# Fitting a nanobody to an oily patch with a polar rim

How can a binder cover exposed hydrophobic side chains while satisfying the polar and charged groups around them? That is the problem posed by this site on the ricin B-type lectin domain of Drosophila N-acetylgalactosaminyltransferase 6. Every structure and outcome here comes from computational prediction, not measurement.

The target sequence: AMGALQNVGNQNLCLDTLGRKKHNKMGMYACADNIKTPQRTQFWELSWKRDLRLRRKKECLDVQIWDANAPVWLWDCHSQGGNQYWYYDYRHKQLKHGTEGRRCLELLPFSQEVVANKCDTDNRFQQWNFG

The starting nanobody, numbered sequentially along its chain: EVQLVESGGRLVRTGGSLRLSCAASGDVSSHATMGWFRQAPGKEREVVAEIAKSPKSKWHADFVKGRFTISRDNAKNTVYLQMNSLKPEDTAVYYCAALDFESPKTYKIHWGQGTQVTVSS

Backbone model:
Amino acid sequence: AMGALQNVGNQNLCLDTLGRKKHNKMGMYACADNIKTPQRTQFWELSWKRDLRLRRKKECLDVQIWDANAPVWLWDCHSQGGNQYWYYDYRHKQLKHGTEGRRCLELLPFSQEVVANKCDTDNRFQQWNFG
Amino acid sequence: EVQLVESGGRLVRTGGSLRLSCAASGDVSSHATMGWFRQAPGKEREVVAEIAKSPKSKWHADFVKGRFTISRDNAKNTVYLQMNSLKPEDTAVYYCAALDFESPKTYKIHWGQGTQVTVSS
């Protein structure tokens, strides 16, 4: 699967690097028209190794701590699962972190921070349109 | 129809503590993301803390981390901001905010009228 990750709770915003170099926190930015002119900062690919990487890049979405509101980073892809293991639950539209799938990518709507938190299927800010 | 009423702002000395409350009316606010913002004179309004419907999903800005704690009582439809180790730079009008979904695709943010916090040297 590949494409933009548009937040269902705020559909004007997509997961975006904000032009930051790797080893920085992820952010949110206005969704680009990624069908016609894919924006490199917000076009993602879920690889066969279950990591979520920027298209045509070795930069992966990474969570390094397990606390609530854990920061989500852009990091060098290591292809070893763990902190970079993600899968997309299309039934609930949740991007789940870890093999147990207990943490979900979430937009905090006031701060606009992107974090990993305990999954909650009723929380529209944990739901993402991927495509 | 959603109304937010902040209370608890007052003058305190540096190092003091204060607890702000925000009572929400209307049904939707008890189930939505709520938060605290502040605005100092001559500055833009900035987010201080936010809390999801799940009280474990809390976030605090770096400039208040370790000093301020947001919490909510869903039964009373009220959100709180516990403010400890207050500094003069915390002086601001503090605003409560609640997110209210208007449709599957849109939402509105409701704002209170604010409560003044003044921290003296």

In the starting model, the binder's T33, F37, V47, E50, A97, L99 and I109 surround target F110, while its CDR3 loop reaches target R124 and F125. Each candidate makes script-chosen changes to the binder, always building on the best design so far.

## 1. F101I/P104R

Binder F101 rests on target R124 and F125, and the P104 backbone hydrogen-bonds to that arginine. Does F101I/P104R make a better binder? No, it is predicted to be no different, and the start stays. I101 covers the same residues, suggesting the ring is dispensable. R104 adds a backbone bond to target Q11 but approaches the target's like-charged K93.

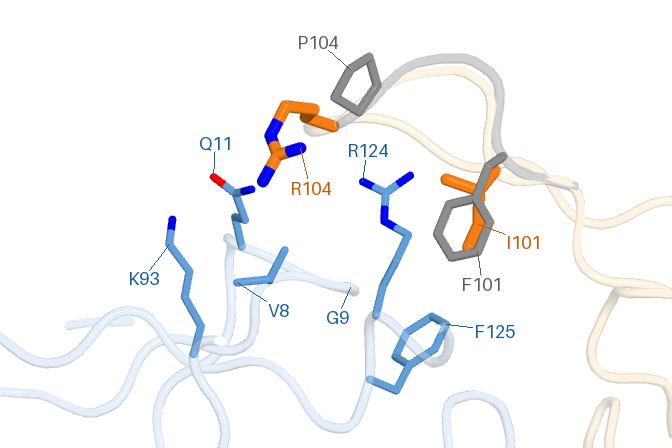
F101I/P104R near target Q11, K93, R124 and F125, with old side chains gray, new ones orange and target residues blue. Throughout, dashed lines are the polar contacts of just the one model drawn; some don't hold up in repeat predictions, and the text doesn't count them.

## 2. E50L/K58L

In CDR2, E50 hydrogen-bonds to target S111 and the backbone of F110 and S111, while K58 bonds through its backbone to target N69. Does E50L/K58L gain or lose affinity? It loses a great deal in the prediction and is dropped. No reliable pose emerges, plausibly because leucine cannot supply glutamate's hydrogen bonds, though either change could contribute.

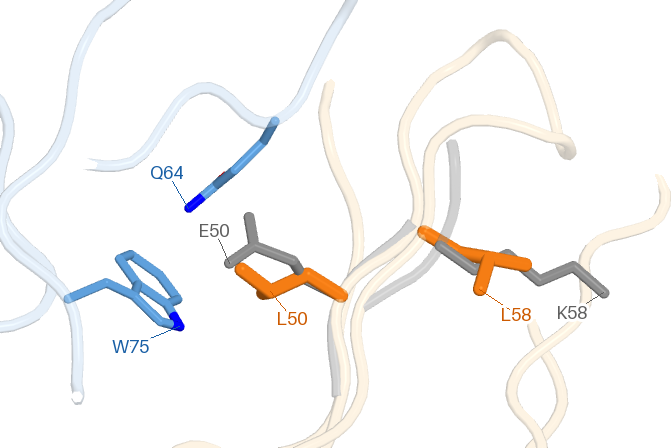
E50L/K58L with target Q64 and W75, the old binder overlaid on the new pose.

## 3. F101R/P104R

Binder F101 and P104 both still meet target R124. How does F101R/P104R stack up against the start? It comes out ahead in predicted binding and is carried forward. R101 has no steady partner, but binder Y107 now lies against target P109 and bonds to its backbone. Only position 101 differs from candidate 1, so arginine may help indirectly here, by shifting the loop.

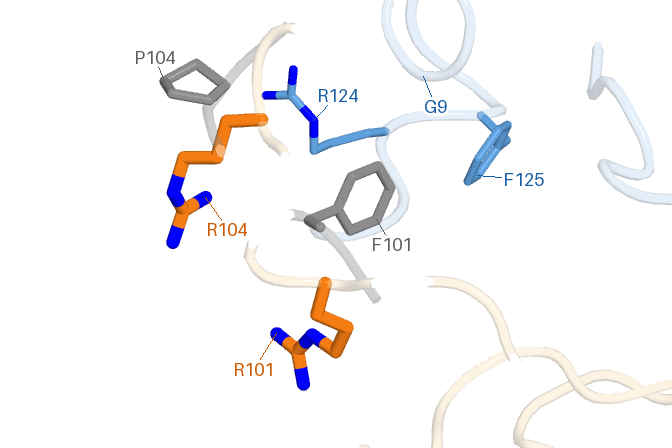
F101R/P104R beside target G9, R124 and F125.

## 4. E50Y/W59L

Binder E50 bonds to the target's F110–S111 loop, and W59 covers target L108, S111 and E113. Would E50Y/W59L compromise the hold? Yes, severely, according to the model, so neither change stays. The binder cannot be placed with confidence. Tyrosine probably fits poorly in glutamate's place, and leucine offers less surface than tryptophan.

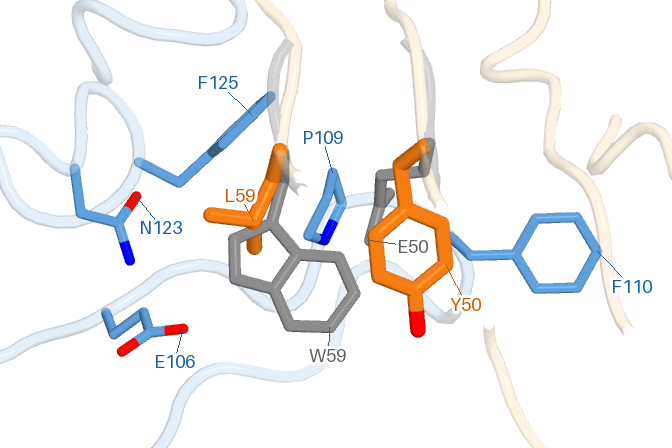
E50Y/W59L with target P109, F110 and F125, the old binder overlaid on the new pose.

## 5. T33L/L99W

T33 in CDR1 and L99 in CDR3 both touch target P109 and F110, with L99 also reaching F125. Should T33L/L99W be avoided? Yes, predicted binding drops sharply. The pose becomes uncertain, perhaps because two larger side chains crowd the space that receives target F110.

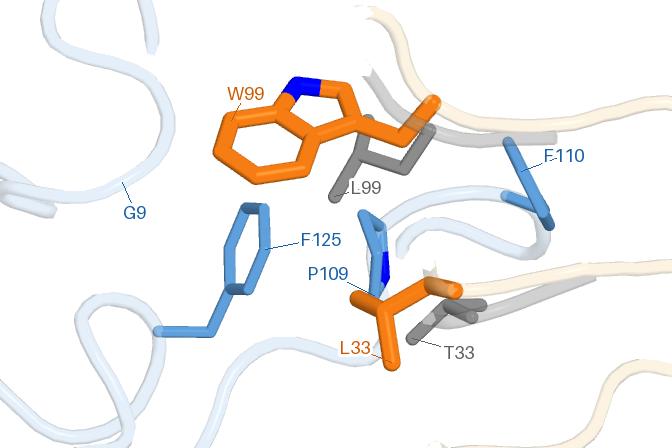
T33L/L99W with target P109, F110 and F125.

## 6. T33S/Y107G

Binder T33 sits against target P109 and F110, and Y107 against target N10, P109 and F125. Does T33S/Y107G improve the binder? No, it is predicted to be far worse. S33 only grazes target F110, G107 has no steady contact, and binder E50 loses its bond to the F110 backbone. Trimming both side chains may let the binder slip.

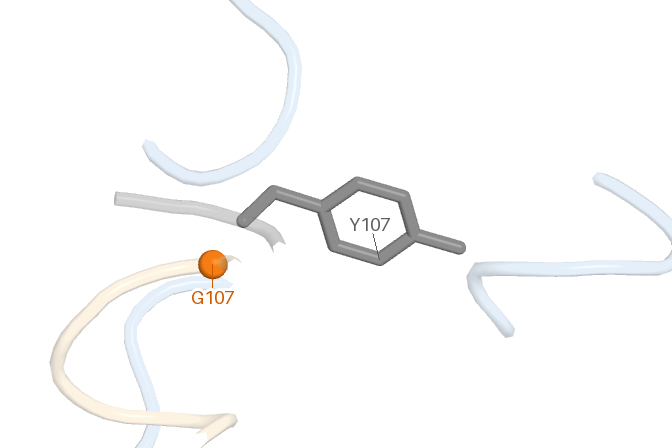
Y107G, with the old binder overlaid on the new pose and no target residue near enough to draw.

## 7. K56R/Y107G

K56 in CDR2 has no lasting contact, whereas Y107 bonds to the backbone of target P109. Does K56R/Y107G gain or lose affinity? Neither: computed affinity is conserved, and candidate 3 remains the best design so far. The tyrosine's contacts vanish, R56 brushes target A68, and binder R104 settles on target F125, possibly compensating. Glycine at 107 can evidently be tolerated.

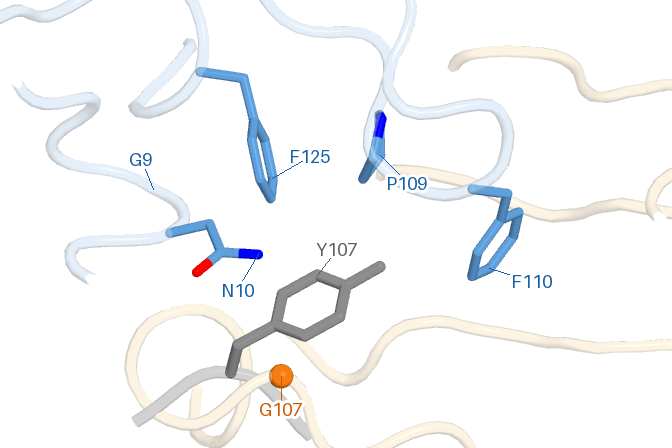
Y107G near target N10, P109 and F125.

## 8. E50W/Y107S

Binder E50 and Y107 both hydrogen-bond to the target backbone between P109 and S111. How does E50W/Y107S compare with the best design so far? It falls far behind in predicted binding, with no dependable pose. Since the tyrosine can be spared in candidate 7, suspicion falls on the bulky tryptophan, although this pair does not isolate it.

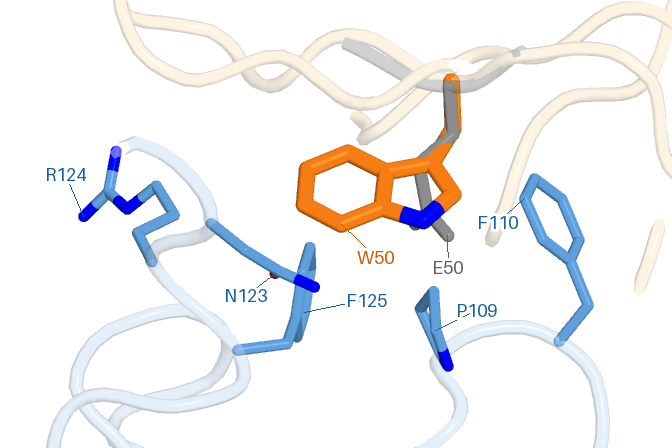
E50W with target P109, F110 and F125, the old binder overlaid on the new pose.

## 9. S57N/R101I

S57 in CDR2 just reaches target N69, and binder R101 has no steady partner. Would S57N/R101I weaken the hold? Unlikely: the modelled hold tightens slightly, and both changes are kept. The longer N57 skims target A68, N69 and N117, while I101 still lacks a stable contact. An amide may suit this polar edge, but such light contacts explain little.

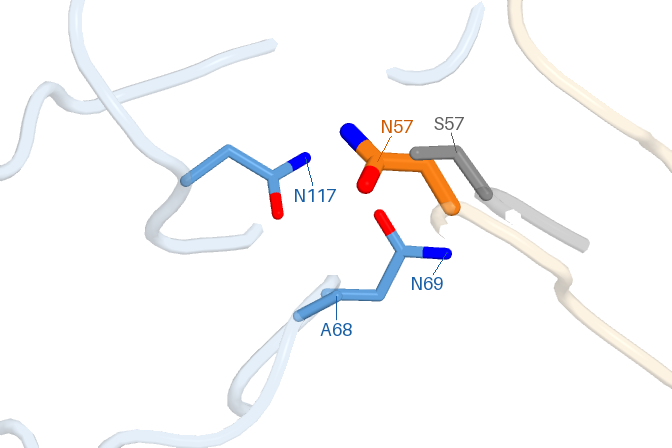
S57N beside target A68, N69 and N117.

## 10. E50L/L99Y/I109M

Binder E50, L99 and I109 all press against target F110. Is E50L/L99Y/I109M one to avoid? Yes, predicted binding falls steeply, and the model finds no convincing pose. Removing glutamate's hydrogen bonds while reshaping two hydrophobic neighbours probably spoils the pocket around that ring.

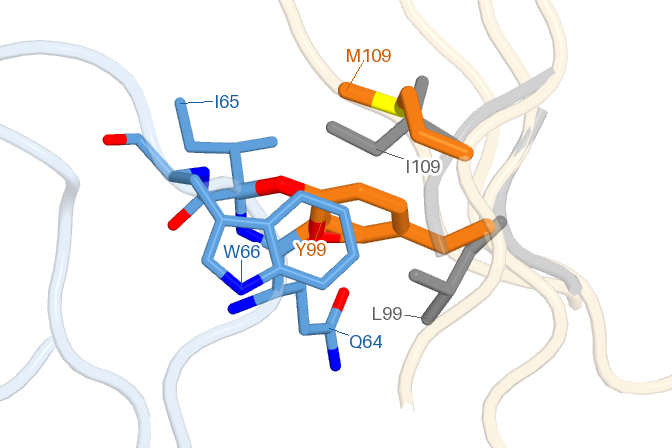
L99Y/I109M with target Q64, I65 and W66, the old binder overlaid on the new pose.

## 11. K58T/T106S

The backbone of binder K58 bonds to target N69, and T106 in CDR3 grazes target R124. Does K58T/T106S make a better binder? No, a worse one in the prediction, so it is set aside. T58 keeps the bond, but S106 loses its contact and framework residue V47 leaves target S111. With CDR3 gaining other contacts, the cause is unclear.

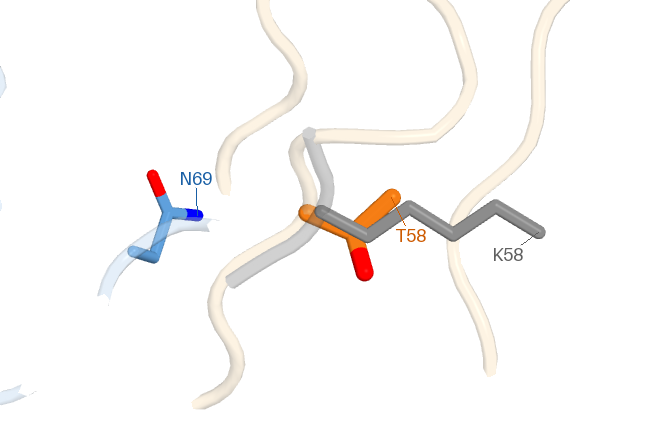
K58T beside target N69.

## 12. T33S/T106S/Y107G

Binder T33 rests on target P109 and F110, T106 brushes target R124, and Y107 now only skims target G9, N10 and F125. Does T33S/T106S/Y107G gain or lose affinity? It gains predicted affinity and becomes the best design so far.

All three new residues touch the target only lightly. Elsewhere, binder E50 meets target P109, N57 hydrogen-bonds to target N117, and the D100 backbone bonds to target R124. Smaller side chains may let the loops settle closer. Two of these changes fare badly in candidate 6, so their effect seems to depend on binder positions 57, 101 or 106.

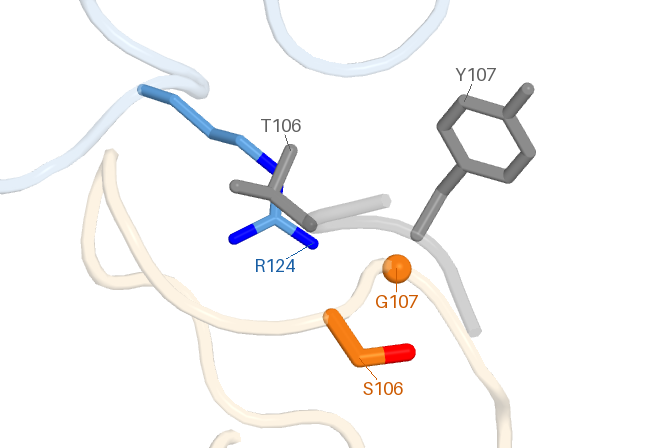
T106S/Y107G near target R124, the old binder overlaid on the new pose.

## 13. W59I/G107D

Binder W59 spans target L108, S111 and E113, while G107 grazes target R124. Where does W59I/G107D stand against the best design so far? It is roughly level in predicted binding and is not adopted. I59 retains target L108 and E113, which may be enough coverage, and D107 stays in only faint contact with the arginine.

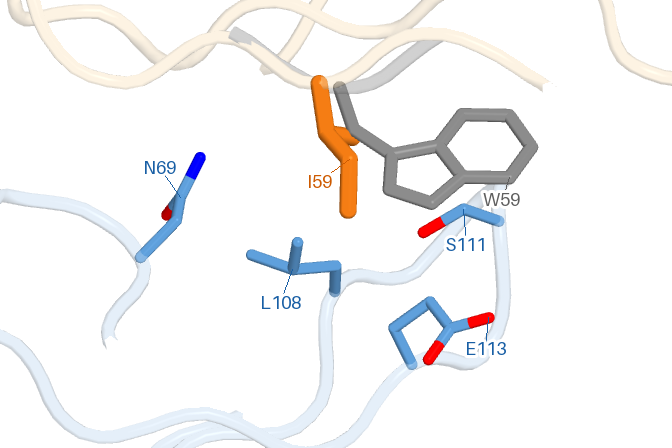
W59I with target L108, S111 and E113.

## 14. K58L/K105F

Binder K58 makes its backbone bond to target N69, and K105 in CDR3 lightly meets target R124. Would K58L/K105F compromise the hold? Yes, the model expects it to loosen. L58 keeps the bond and F105 finds little to cover, while binder K53 loses a salt bridge to target D120, N57 its bond to target N117, and W59 its contact with target L108. These CDR2 losses may explain the decline.

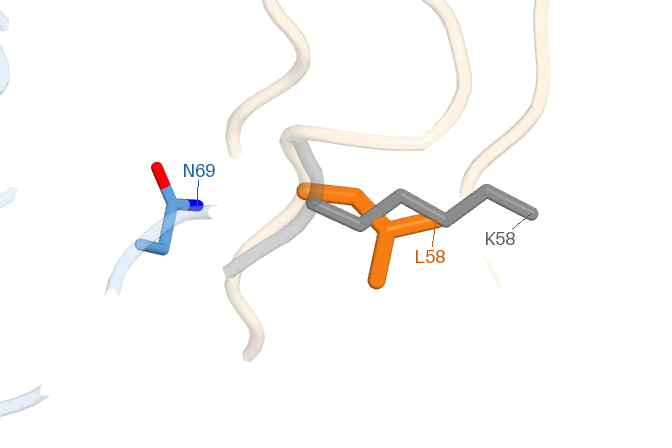
K58L beside target N69.

## 15. K53R/N57T/W59Y

In CDR2, K53 pairs with target D120, N57 bonds to target N117, and W59 covers target L108, S111 and E113. Should K53R/N57T/W59Y be avoided? Yes, computed binding drops. Both polar links survive and some packing is added, but Y59 misses target L108 and binder L99 leaves target P109. The lost hydrophobic contacts may outweigh the additions.

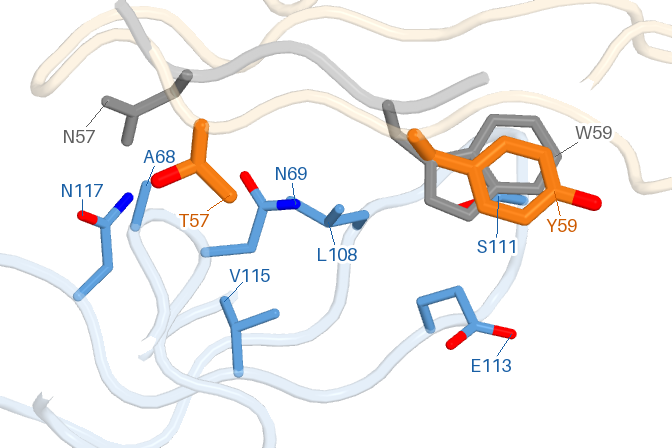
N57T/W59Y among target N69, L108, S111, E113, V115 and N117.

## 16. D100E/I101Y/K105Y

Binder D100 and I101 hold target R124 through backbone hydrogen bonds, and K105 brushes it. Does D100E/I101Y/K105Y improve the binder? No, it is predicted to be much worse. Y101 lies on target R124 and F125, and Y105 on target V8 and Q11, but the backbone bonds to R124 shift to binder S103 and R104. Binder V47 also leaves target F110, suggesting that a bulkier CDR3 disturbs the central fit.

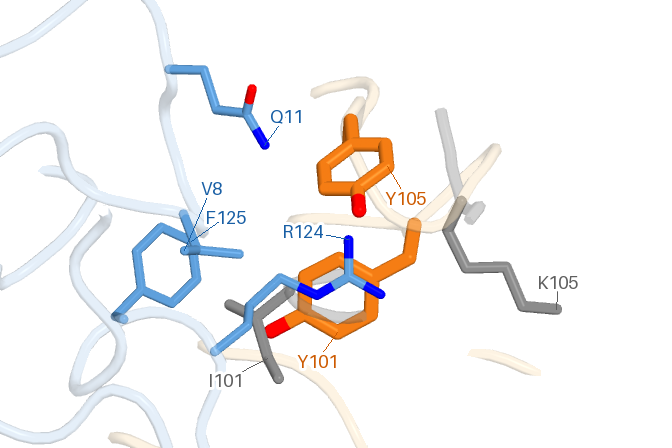
I101Y/K105Y with target V8, Q11, R124 and F125, the old binder overlaid on the new pose.

## 17. I101L/S103R

Binder I101 lies against target N123 and F125, and S103 hydrogen-bonds to target D122 and Q127. Does I101L/S103R gain or lose affinity? Neither, by prediction, so candidate 12 stays. L101 adds contact with target P109, and R103 gives up the Q127 bond. Both keep their backbone pairing with the target, which may matter more than these side chains.

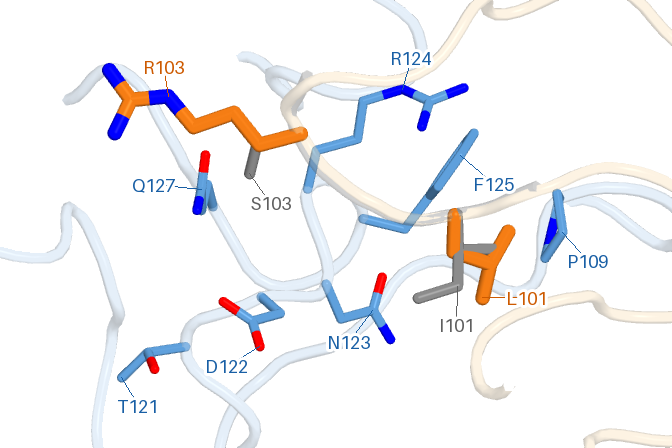
I101L/S103R near target P109, D122, R124, F125 and Q127.

## 18. K53R/E102Y/I109T

Binder K53 pairs with target D120, E102 sits near the target's like-charged D122, and I109 touches target F110. How does K53R/E102Y/I109T stack up? Predicted binding is roughly level, and the changes are not kept. R53 and T109 retain their partners, and Y102 removes the charge clash and bonds to target D120. Binder S103 loses bonds to target D122 and Q127, perhaps cancelling the benefit.

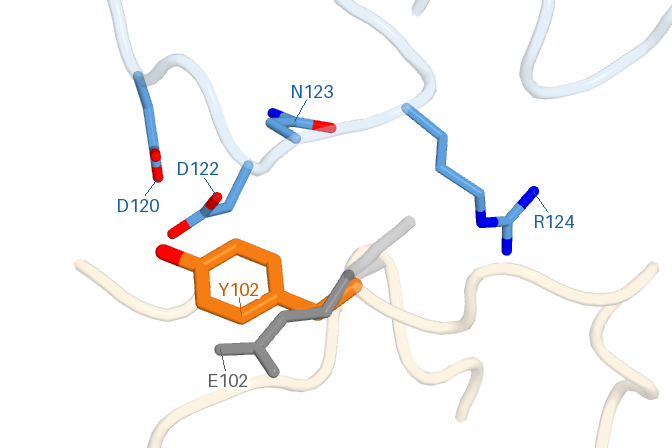
E102Y beside target D120, D122, N123 and R124.

## What this target wants from a binder

The overall best is candidate 12, which carries T33S/S57N/F101I/P104R/T106S/Y107G. Its predicted binding is far better than the start's, and its interface is modelled with confidence.

Its sequence: EVQLVESGGRLVRTGGSLRLSCAASGDVSSHASMGWFRQAPGKEREVVAEIAKSPKNKWHADFVKGRFTISRDNAKNTVYLQMNSLKPEDTAVYYCAALDIESRKSGKIHWGQGTQVTVSS

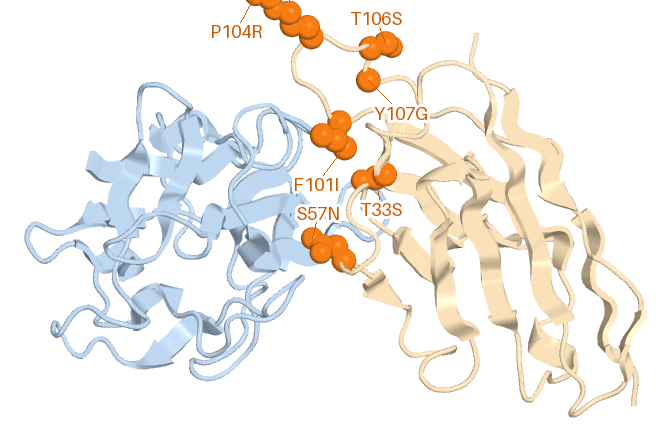
The whole final complex, with the target pale blue, the binder pale orange and side chains that differ from the start as orange spheres.

The predictions favor a snug hydrophobic pocket around target F110, built from binder F37, V47, A97, L99 and I109, with E50 hydrogen-bonding to the target's F110–S111 loop. Every candidate that replaces E50 or puts an aromatic residue at 99 fares far worse, though always alongside other changes. Threonine can be tolerated at binder position 109, while 37, 47 and 97 are untested.

On one flank, the favored CDR2 offers a positive charge at 53 for target D120, a hydrogen-bonding side chain at 57 for target N117, and a hydrophobic one at 59 that reaches target L108. On the other, binder residues 100–103 bond to target D122 and R124 mostly through their backbone, with isoleucine or leucine at 101 covering target F125. Small residues at binder positions 33, 106 and 107 are favored as a set, and partial sets bring no gain in the combinations tried.

The predictions argue against hydrophobic replacements for E50, extra bulk around the central pocket, and enlarging binder positions 100, 101 and 105 together. They also favor keeping K58, since every candidate that changes it falls behind, although its backbone contact does not explain why.